# Mutating a minibinder against a Rap1a immunity protein domain

The surface this binder covers, on a bacterial Rap1a immunity protein domain-containing protein, is made of helices and neighbouring loops. The helices present several acidic side chains and an arginine, while the loops offer prolines, a leucine, a tryptophan and exposed backbone. The 66-residue minibinder meets them with four β-strands and nearby loops.

Target sequence: MKRILAAVVIIMACASNSGAEETFKTVSLSSYLESRDNGGASFELIKSFVNGVADGYSWANIDTEGTWGKQFFCPPEHLAVSRDDYLDILDEYIKRNKGWLADDTPIQPIMIKSLIDEFPCKR

Starting binder sequence: MPRYLDLDDDIMVLVRPDERSDDYILTFYRKEGDILRRLGVTDADSDSLEDLRAAYREFKEENGLQ

Here is the predicted structure of the unmutated complex.
Amino acid sequence: MKRILAAVVIIMACASNSGAEETFKTVSLSSYLESRDNGGASFELIKSFVNGVADGYSWANIDTEGTWGKQFFCPPEHLAVSRDDYLDILDEYIKRNKGWLADDTPIQPIMIKSLIDEFPCKR
Amino acid sequence: MPRYLDLDDDIMVLVRPDERSDDYILTFYRKEGDILRRLGVTDADSDSLEDLRAAYREFKEENGLQ
């Protein structure tokens, strides 16, 4: 069956074409934790997604600091942040805040909160 | 209040209170030439300099550092 071809092309070009529109779901907290527990290829994909999210936030933080003198989070100078560091930062925040995070929370707002928590700005 | 402290010539710690407990969250960094590398995080129940140094020694042992 050619549903992969139709899903790729039609979703991008004709989002209302089928009887139910499919919006792209992001990785939720529960999905992240399940994939982390299971490991394997699905977790490798989710790690890459989370790292992309964290890298995007980090570059936005640099750009706003350079352009407007404003940061969302304040890493120490010259910090070399690895892909594993971002995952550890996320995992530590989830661990410490588990009772206050809904299972269906998207991982993106959790990641920015973890970066803000890890790298507080001085007031 | 979060603060950075030097523990050794090449080791820095970020000390921040855990908002959900009476503990502190410690993040250790190593200065490696012109860059700073994150080593990891642990909990501590005291933020005195003596206890922070002890926490770093335990952290090294648990993580096979040095």
């Amino acid at each position: 069956m050619k549903r992969i071809l139709a899903a790729v092309v039609i979703i991008m070009a004709c989002a209302s074409n089928s009887g139910a529109e499919e919006t792209f779901k992001t990785v939720s907290l529960s999905s992240y934790l399940e994939s982390r527990d299971n490991g394997g290829a699905s977790f490798e994909l989710i790690k890459s997604f989370v790292n992309g999210v964290a890298d995007g936030y980090s570059w936005a933080n640099i750009d706003t600091e350079g352009t407007w003198g404003k940061q969302f989070f304040c890493p120490p100078e010259h910090l070399a942040v690895s892909r594993d560091d971002y995952l550890d930062i996320l995992d530590e925040y989830i661990k410490r805040n588990k009772g206050w995070l809904a299972d269906d929370t998207p991982i993106q707002p959790i990641m920015i909160k973890s970066l803000i928590d890890e790298f507080p700005c001085k007031r | 209040m979060p603060r950075y402290l030097d523990l050794d010539d090449d080791i820095m710690v970020l000390v921040r209170p855990d908002e959900r407990s009476d503990d502190y969250i410690l993040t250790f960094y190593r200065k490696e030439g012109d860059i700073l590398r994150r080593l990891g995080v642990t909990d501590a129940d005291s933020d005195s300099l003596e206890d922070l140094r002890a926490a770093y020694r335990e952290f090294k042992e648990e993580n096979g550092l040095q």

Every structure and binding outcome here comes from computation, not measurement. Each round mutates the template, meaning the best design so far, and is compared with it.

## Round 1: R16S and R38M

Binder R16, on strand 2, forms salt bridges with target D117 and E118 and a hydrogen bond to the D117 backbone. Binder R38, on strand 4, lies against target D85 and I89 and pairs with D88 and E118.

Predicted affinity falls sharply, and the variant cannot be placed reliably on the target. Removing two positive charges from an acidic surface is a plausible cause, though their effects cannot be separated. The starting design remains the template.

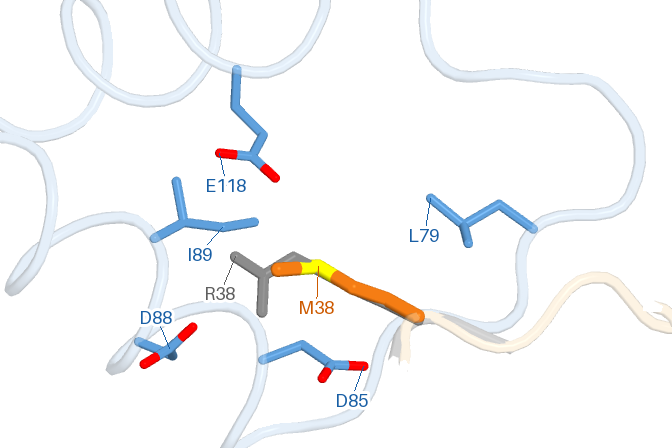
R38M overlaid on the template's pose near target D85, D88, I89 and E118, with the old side chain gray, the new one orange and target residues blue. In every panel, a dashed line is a polar contact in that particular model; only those that persist from model to model count as bonds in the text.

## Round 2: T27E and L36F

Binder T27, on strand 3, only grazes target E118. Binder L36, on strand 4, rests on target P76 and L79, and its backbone hydrogen-bonds to that of H78 and A80.

The pair is predicted to destabilize the complex severely, leaving no dependable binding mode. The new glutamate may repel E118, or the phenylalanine may crowd the backbone pairing. Neither mutation is kept.

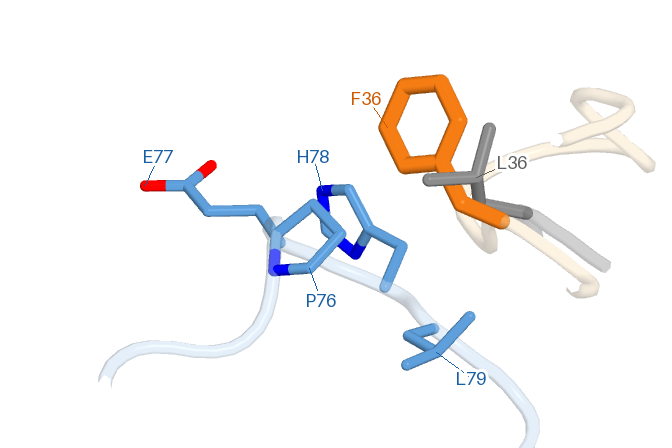
L36F superimposed on the template's pose beside target P76, E77, H78 and L79.

## Round 3: R38K

Lysine preserves the charge with which binder R38 engages target D88 and E118.

The variant is a far poorer predicted binder, of uncertain placement, and is dropped. Charge alone is evidently insufficient. Lysine is shorter and lacks arginine's flat guanidinium group, which can hydrogen-bond in several directions at once.

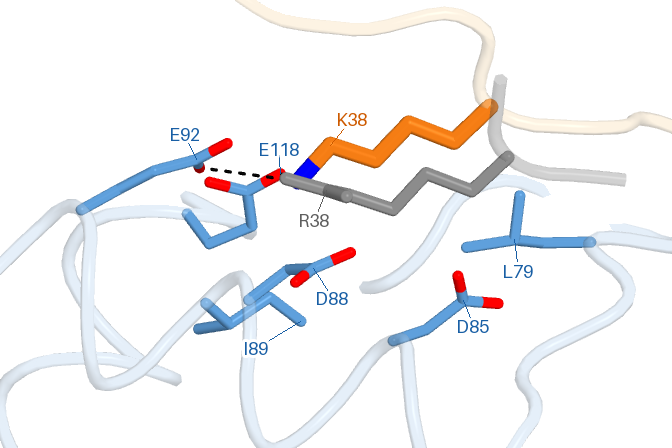
R38K with target L79, D85, D88, I89, E92 and E118.

## Round 4: R38V

Valine, a residue well suited to β-strands, replaces the long binder side chain that contacts target D85, I89 and two further acids.

The modelled interface deteriorates drastically, and no trustworthy pose emerges. Valine cannot form salt bridges and is probably too short to preserve the packing. R38 stays.

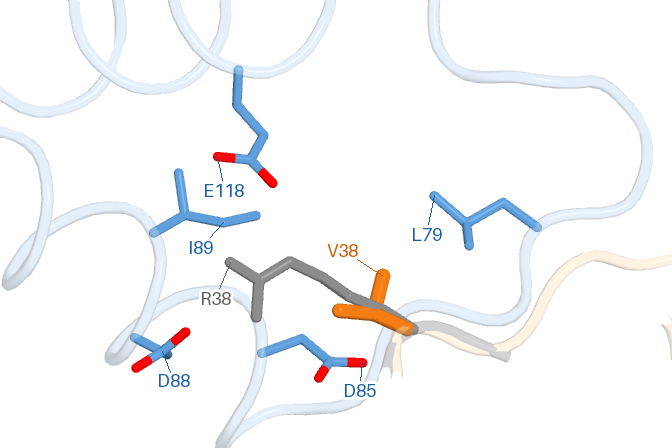
R38V overlaid on the template's pose near target L79, D85, D88, I89 and E118.

## Round 5: L36H and R38S

Both mutations lie on binder strand 4, where L36 covers target P76 and L79 and R38 bridges D88 and E118.

Together they are expected to reduce affinity greatly, and the binder's position becomes unclear. Histidine is a more polar partner for the nonpolar loop residues, and serine has neither reach nor charge. Either could be responsible, and both are discarded.

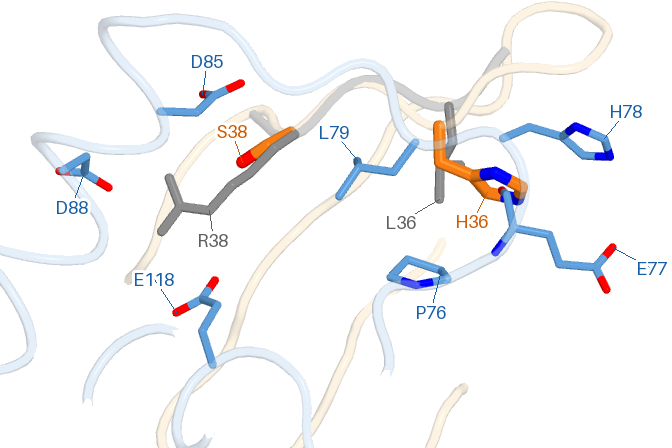
L36H and R38S laid onto the template's pose, with target P76, E77, H78, L79, D85, D88 and E118.

## Round 6: R16Y

Binder R16 contacts both the side chain and backbone of target D117, as well as E118. Tyrosine offers bulk and a hydroxyl group in its place.

Predicted affinity drops steeply, with no well-defined complex. A neutral ring probably cannot replace arginine's hold on two adjacent acids. The template is unchanged.

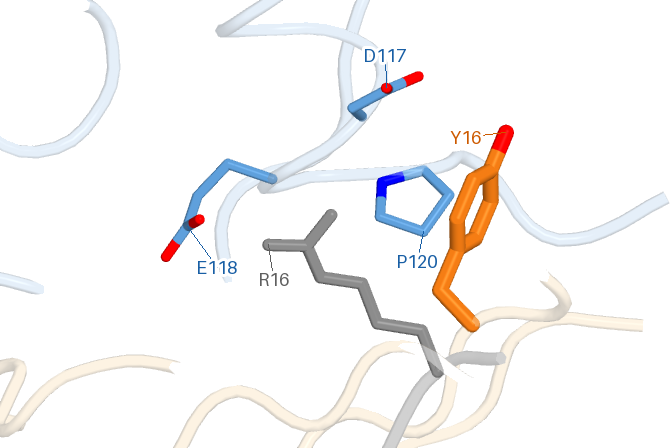
R16Y beside target D117, E118 and P120.

## Round 7: Y29R

Binder Y29, on strand 3, shares the target's P76 and L79 patch with binder L36.

The arginine variant is a much poorer predicted binder, lacks a credible pose and is set aside. An aromatic ring suits proline and leucine, whereas a charged group is costly to bury against them. Added positive charge apparently does not help everywhere on this target.

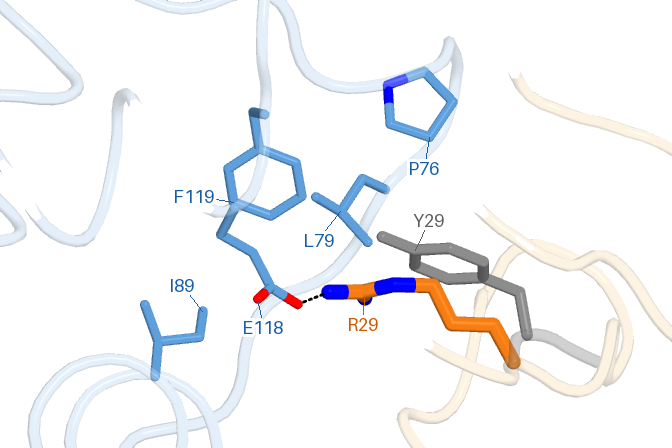
Y29R with target P76, L79, I89, E118 and F119.

## Round 8: R16H

Histidine can donate hydrogen bonds, as binder R16 does to the backbone of target D117.

The mutation is predicted to destabilize the complex greatly, and the binding mode is unresolved. Short and mostly uncharged at neutral pH, histidine is unlikely to sustain the salt bridges to D117 and E118. It is not retained.

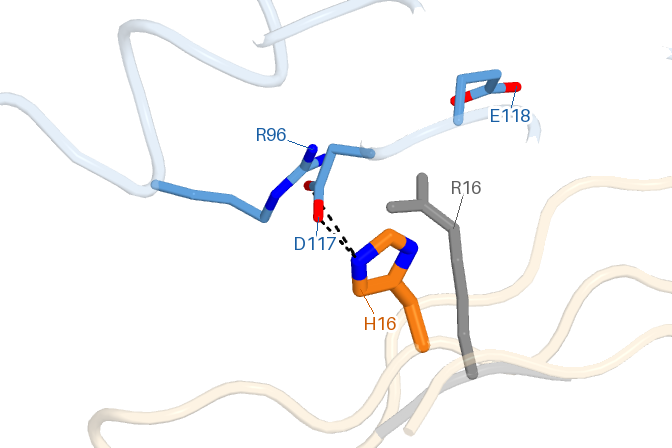
R16H near target R96, D117 and E118.

## Round 9: R16L

Besides its polar contacts, binder R16 lies against target D117. Leucine supplies a purely nonpolar side chain.

The modelled interface deteriorates badly, giving no reliable arrangement, so R16 stays. Tyrosine, histidine and leucine differ widely, but all lack arginine's combination of length and dependable charge, which is probably what this site requires.

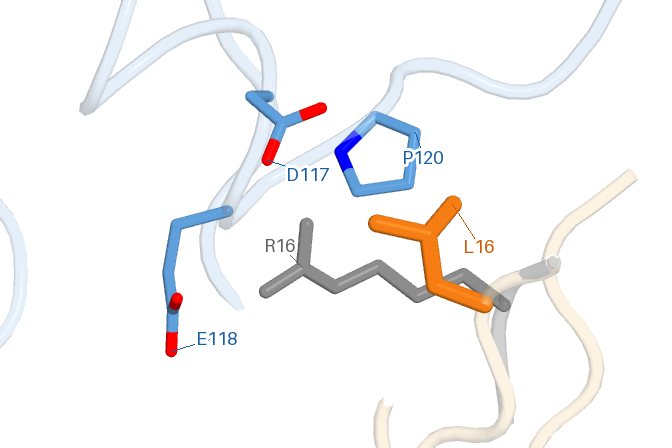
R16L superimposed on the template's pose near target D117, E118 and P120.

## Round 10: D18N and V41A

Binder D18, in a loop, forms a salt bridge with target R96. Binder V41, on strand 4, sits against target E92.

Predicted affinity rises, and the double mutant becomes the template. N18 and A41 have only marginal contact with their former partners. Binder R38 now pairs with target E92 in place of D88, while binder D43 loses its salt bridge to target R96 and binder R16 comes close to that same positive residue.

The smaller alanine may free E92 for R38, and neutralizing D18 may suit a largely acidic surface. Neither mutation is tested alone, so the credit cannot be assigned.

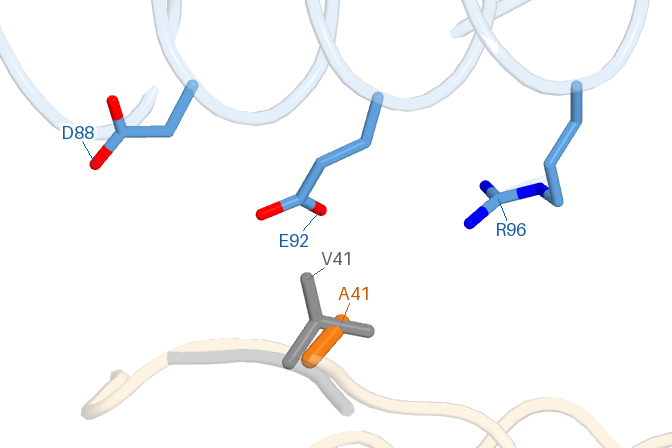
V41A with target D88, E92 and R96.

## Round 11: I25V and R38Y

Binder I25, on strand 3, rests against target R96. Binder R38 contacts target D85 and I89 and now bridges E92 and E118.

The result is a poorer predicted binder, and the template stands. V25 still touches R96. Y38 packs against target V81, D85, I89 and E118 and makes a backbone hydrogen bond with A80. Binder T27 gains a hydrogen bond to E118, and binder R37 touches A80.

A large ring seems able to preserve packing in this template, but the added contacts may not repay the lost salt bridges. The shorter valine could also contribute.

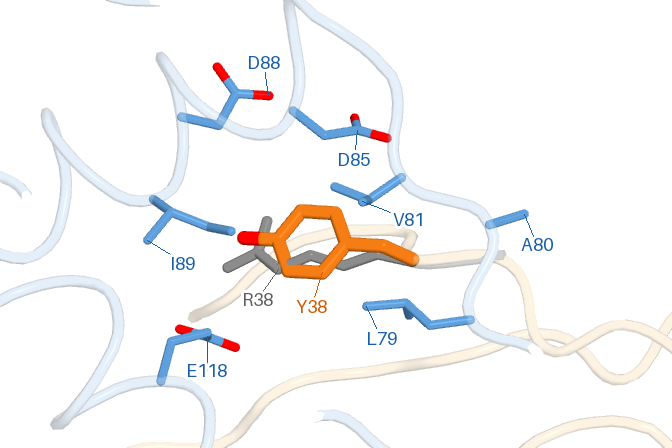
R38Y among target L79, A80, V81, D85, D88, I89 and E118.

## Round 12: R16A and R38Y

The same tyrosine is now combined with alanine at binder position 16, where arginine pairs with target D117 and E118 and lies near R96.

This combination is expected to reduce affinity severely, yields no convincing pose and is dropped. Since Y38 allows a defined complex in round 11, losing R16 is the likely additional harm, although the variants also differ at position 25.

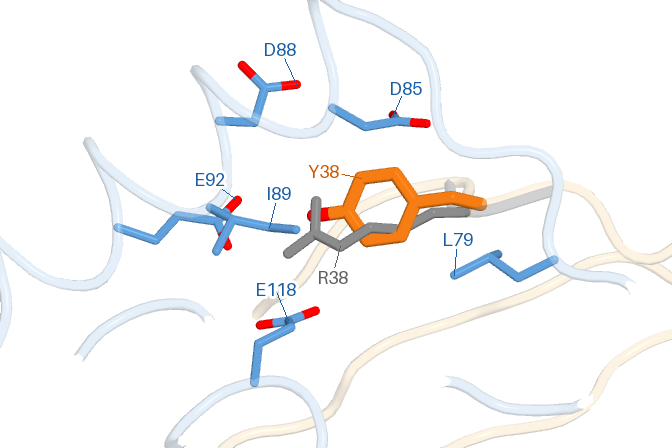
R38Y overlaid on the template's pose with target L79, D85, D88, I89, E92 and E118.

## Round 13: I25R

Binder I25 presents a nonpolar side chain to target R96, with several target acids nearby.

Predicted affinity falls, so isoleucine is retained. R25 forms salt bridges with target E92, D117 and E118, but also presses against the like-charged R96. Binder N18 and D43 gain polar contacts with R96, while binder R16 loses its D117 salt bridge and R38 leaves D85. The new arginine may be competing for acids that are already engaged, so extra salt bridges need not give a net gain.

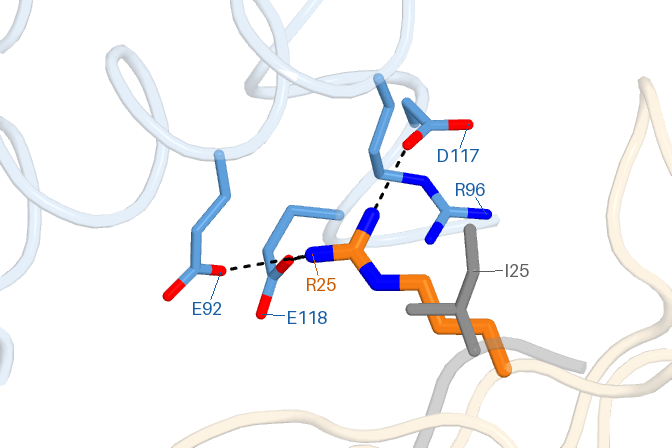
I25R with target E92, R96, D117 and E118.

## Round 14: P2H

Binder P2, in the N-terminal loop, leans on target P120.

Histidine is predicted to stabilize the complex and joins the template. H2 touches the same proline and gains no new partner, so the contacts do not explain the improvement. Its flat ring may simply fit P120 better.

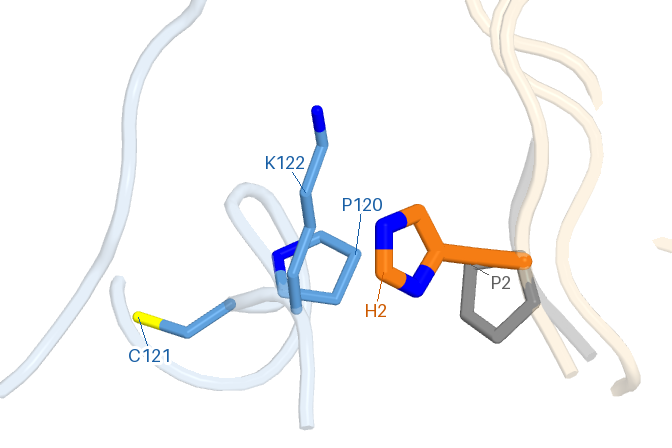
P2H beside target P120, C121 and K122.

## Round 15: Y4I and R38D

Binder Y4, on strand 1, lies against target P76. Aspartate reverses the charge of binder R38, the partner of target E92 and E118.

The variant is a far poorer predicted binder, with no settled position on the target. Repulsion between D38 and the surrounding acids is plausible, but the loss of the Y4 ring may matter too. Neither mutation goes forward.

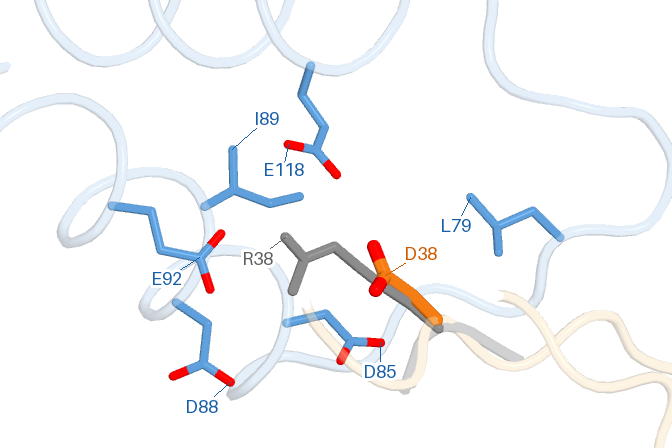
R38D laid onto the template's pose near target L79, D85, D88, I89, E92 and E118.

## Round 16: R20W

Binder R20, in a loop, hydrogen-bonds to target N97 and packs against W100.

The mutation is expected to reduce affinity, and R20 stays. W20 keeps both contacts, so they offer no clear explanation. Arginine's charge may favor a cation–π interaction with W100 or general attraction to the acidic surface.

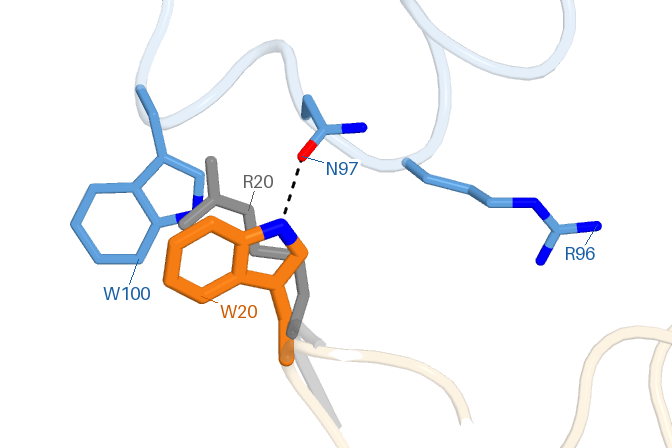
R20W with target R96, N97 and W100.

## Round 17: L14Q

Binder L14, on strand 2, makes a nonpolar contact with target P120.

The modelled interface improves, and Q14 enters the template. Glutamine gives up the proline contact for a hydrogen bond to the backbone of target E118. Binder R16 now packs on E118, and binder E19 approaches the like-charged target D117. Satisfying an exposed backbone group probably outweighs both the lost packing and this possible repulsion.

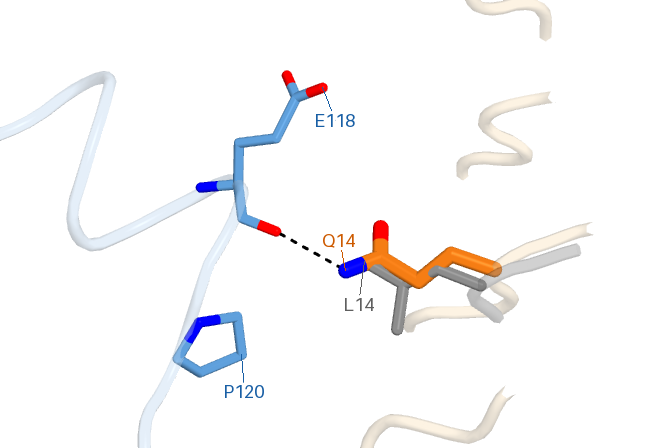
L14Q near target E118 and P120.

## The resulting design: P2H, L14Q, D18N and V41A

The best design carries these four mutations. It is a far better predicted binder than the starting design, with a confidently modelled interface in which binder D43 again pairs with target R96.

Final binder sequence: MHRYLDLDDDIMVQVRPNERSDDYILTFYRKEGDILRRLGATDADSDSLEDLRAAYREFKEENGLQ

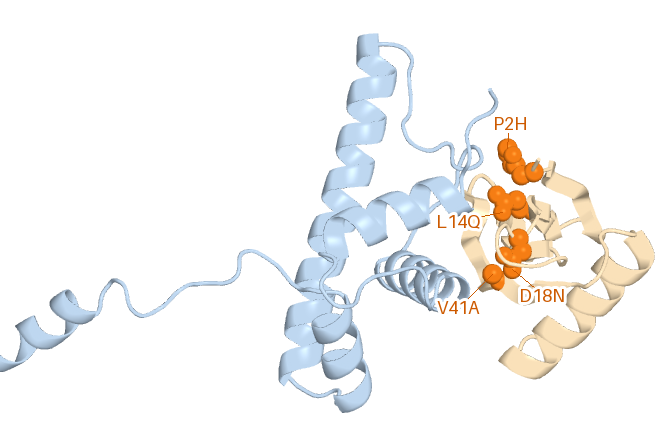
The whole final complex, with the target pale blue, the binder pale orange and side chains that differ from the start shown as orange spheres.

## What this target wants from a binder

The predictions favor arginine at binder positions 16 and 38. R16 engages target D117 and E118, while R38 bridges E92 and E118 and packs on D85 and I89. Every variant replacing either is a poorer predicted binder, even with lysine at 38.

The target's P76 and L79 patch appears to suit aromatic and nonpolar partners: binder Y4, Y29 and L36, the last also pairing backbone to backbone with target H78 and A80. Only Y29 is tested by a single mutation.

Elsewhere, the predictions favor histidine at binder position 2 against target P120, glutamine at 14 for the E118 backbone, isoleucine at 25 against R96, and arginine at 20 beside N97 and W100. Asparagine at 18 and alanine at 41 are supported as a pair.

They argue against removing either central arginine, placing charge on the nonpolar loop patch, or crowding another arginine against target R96, even when it forms new salt bridges.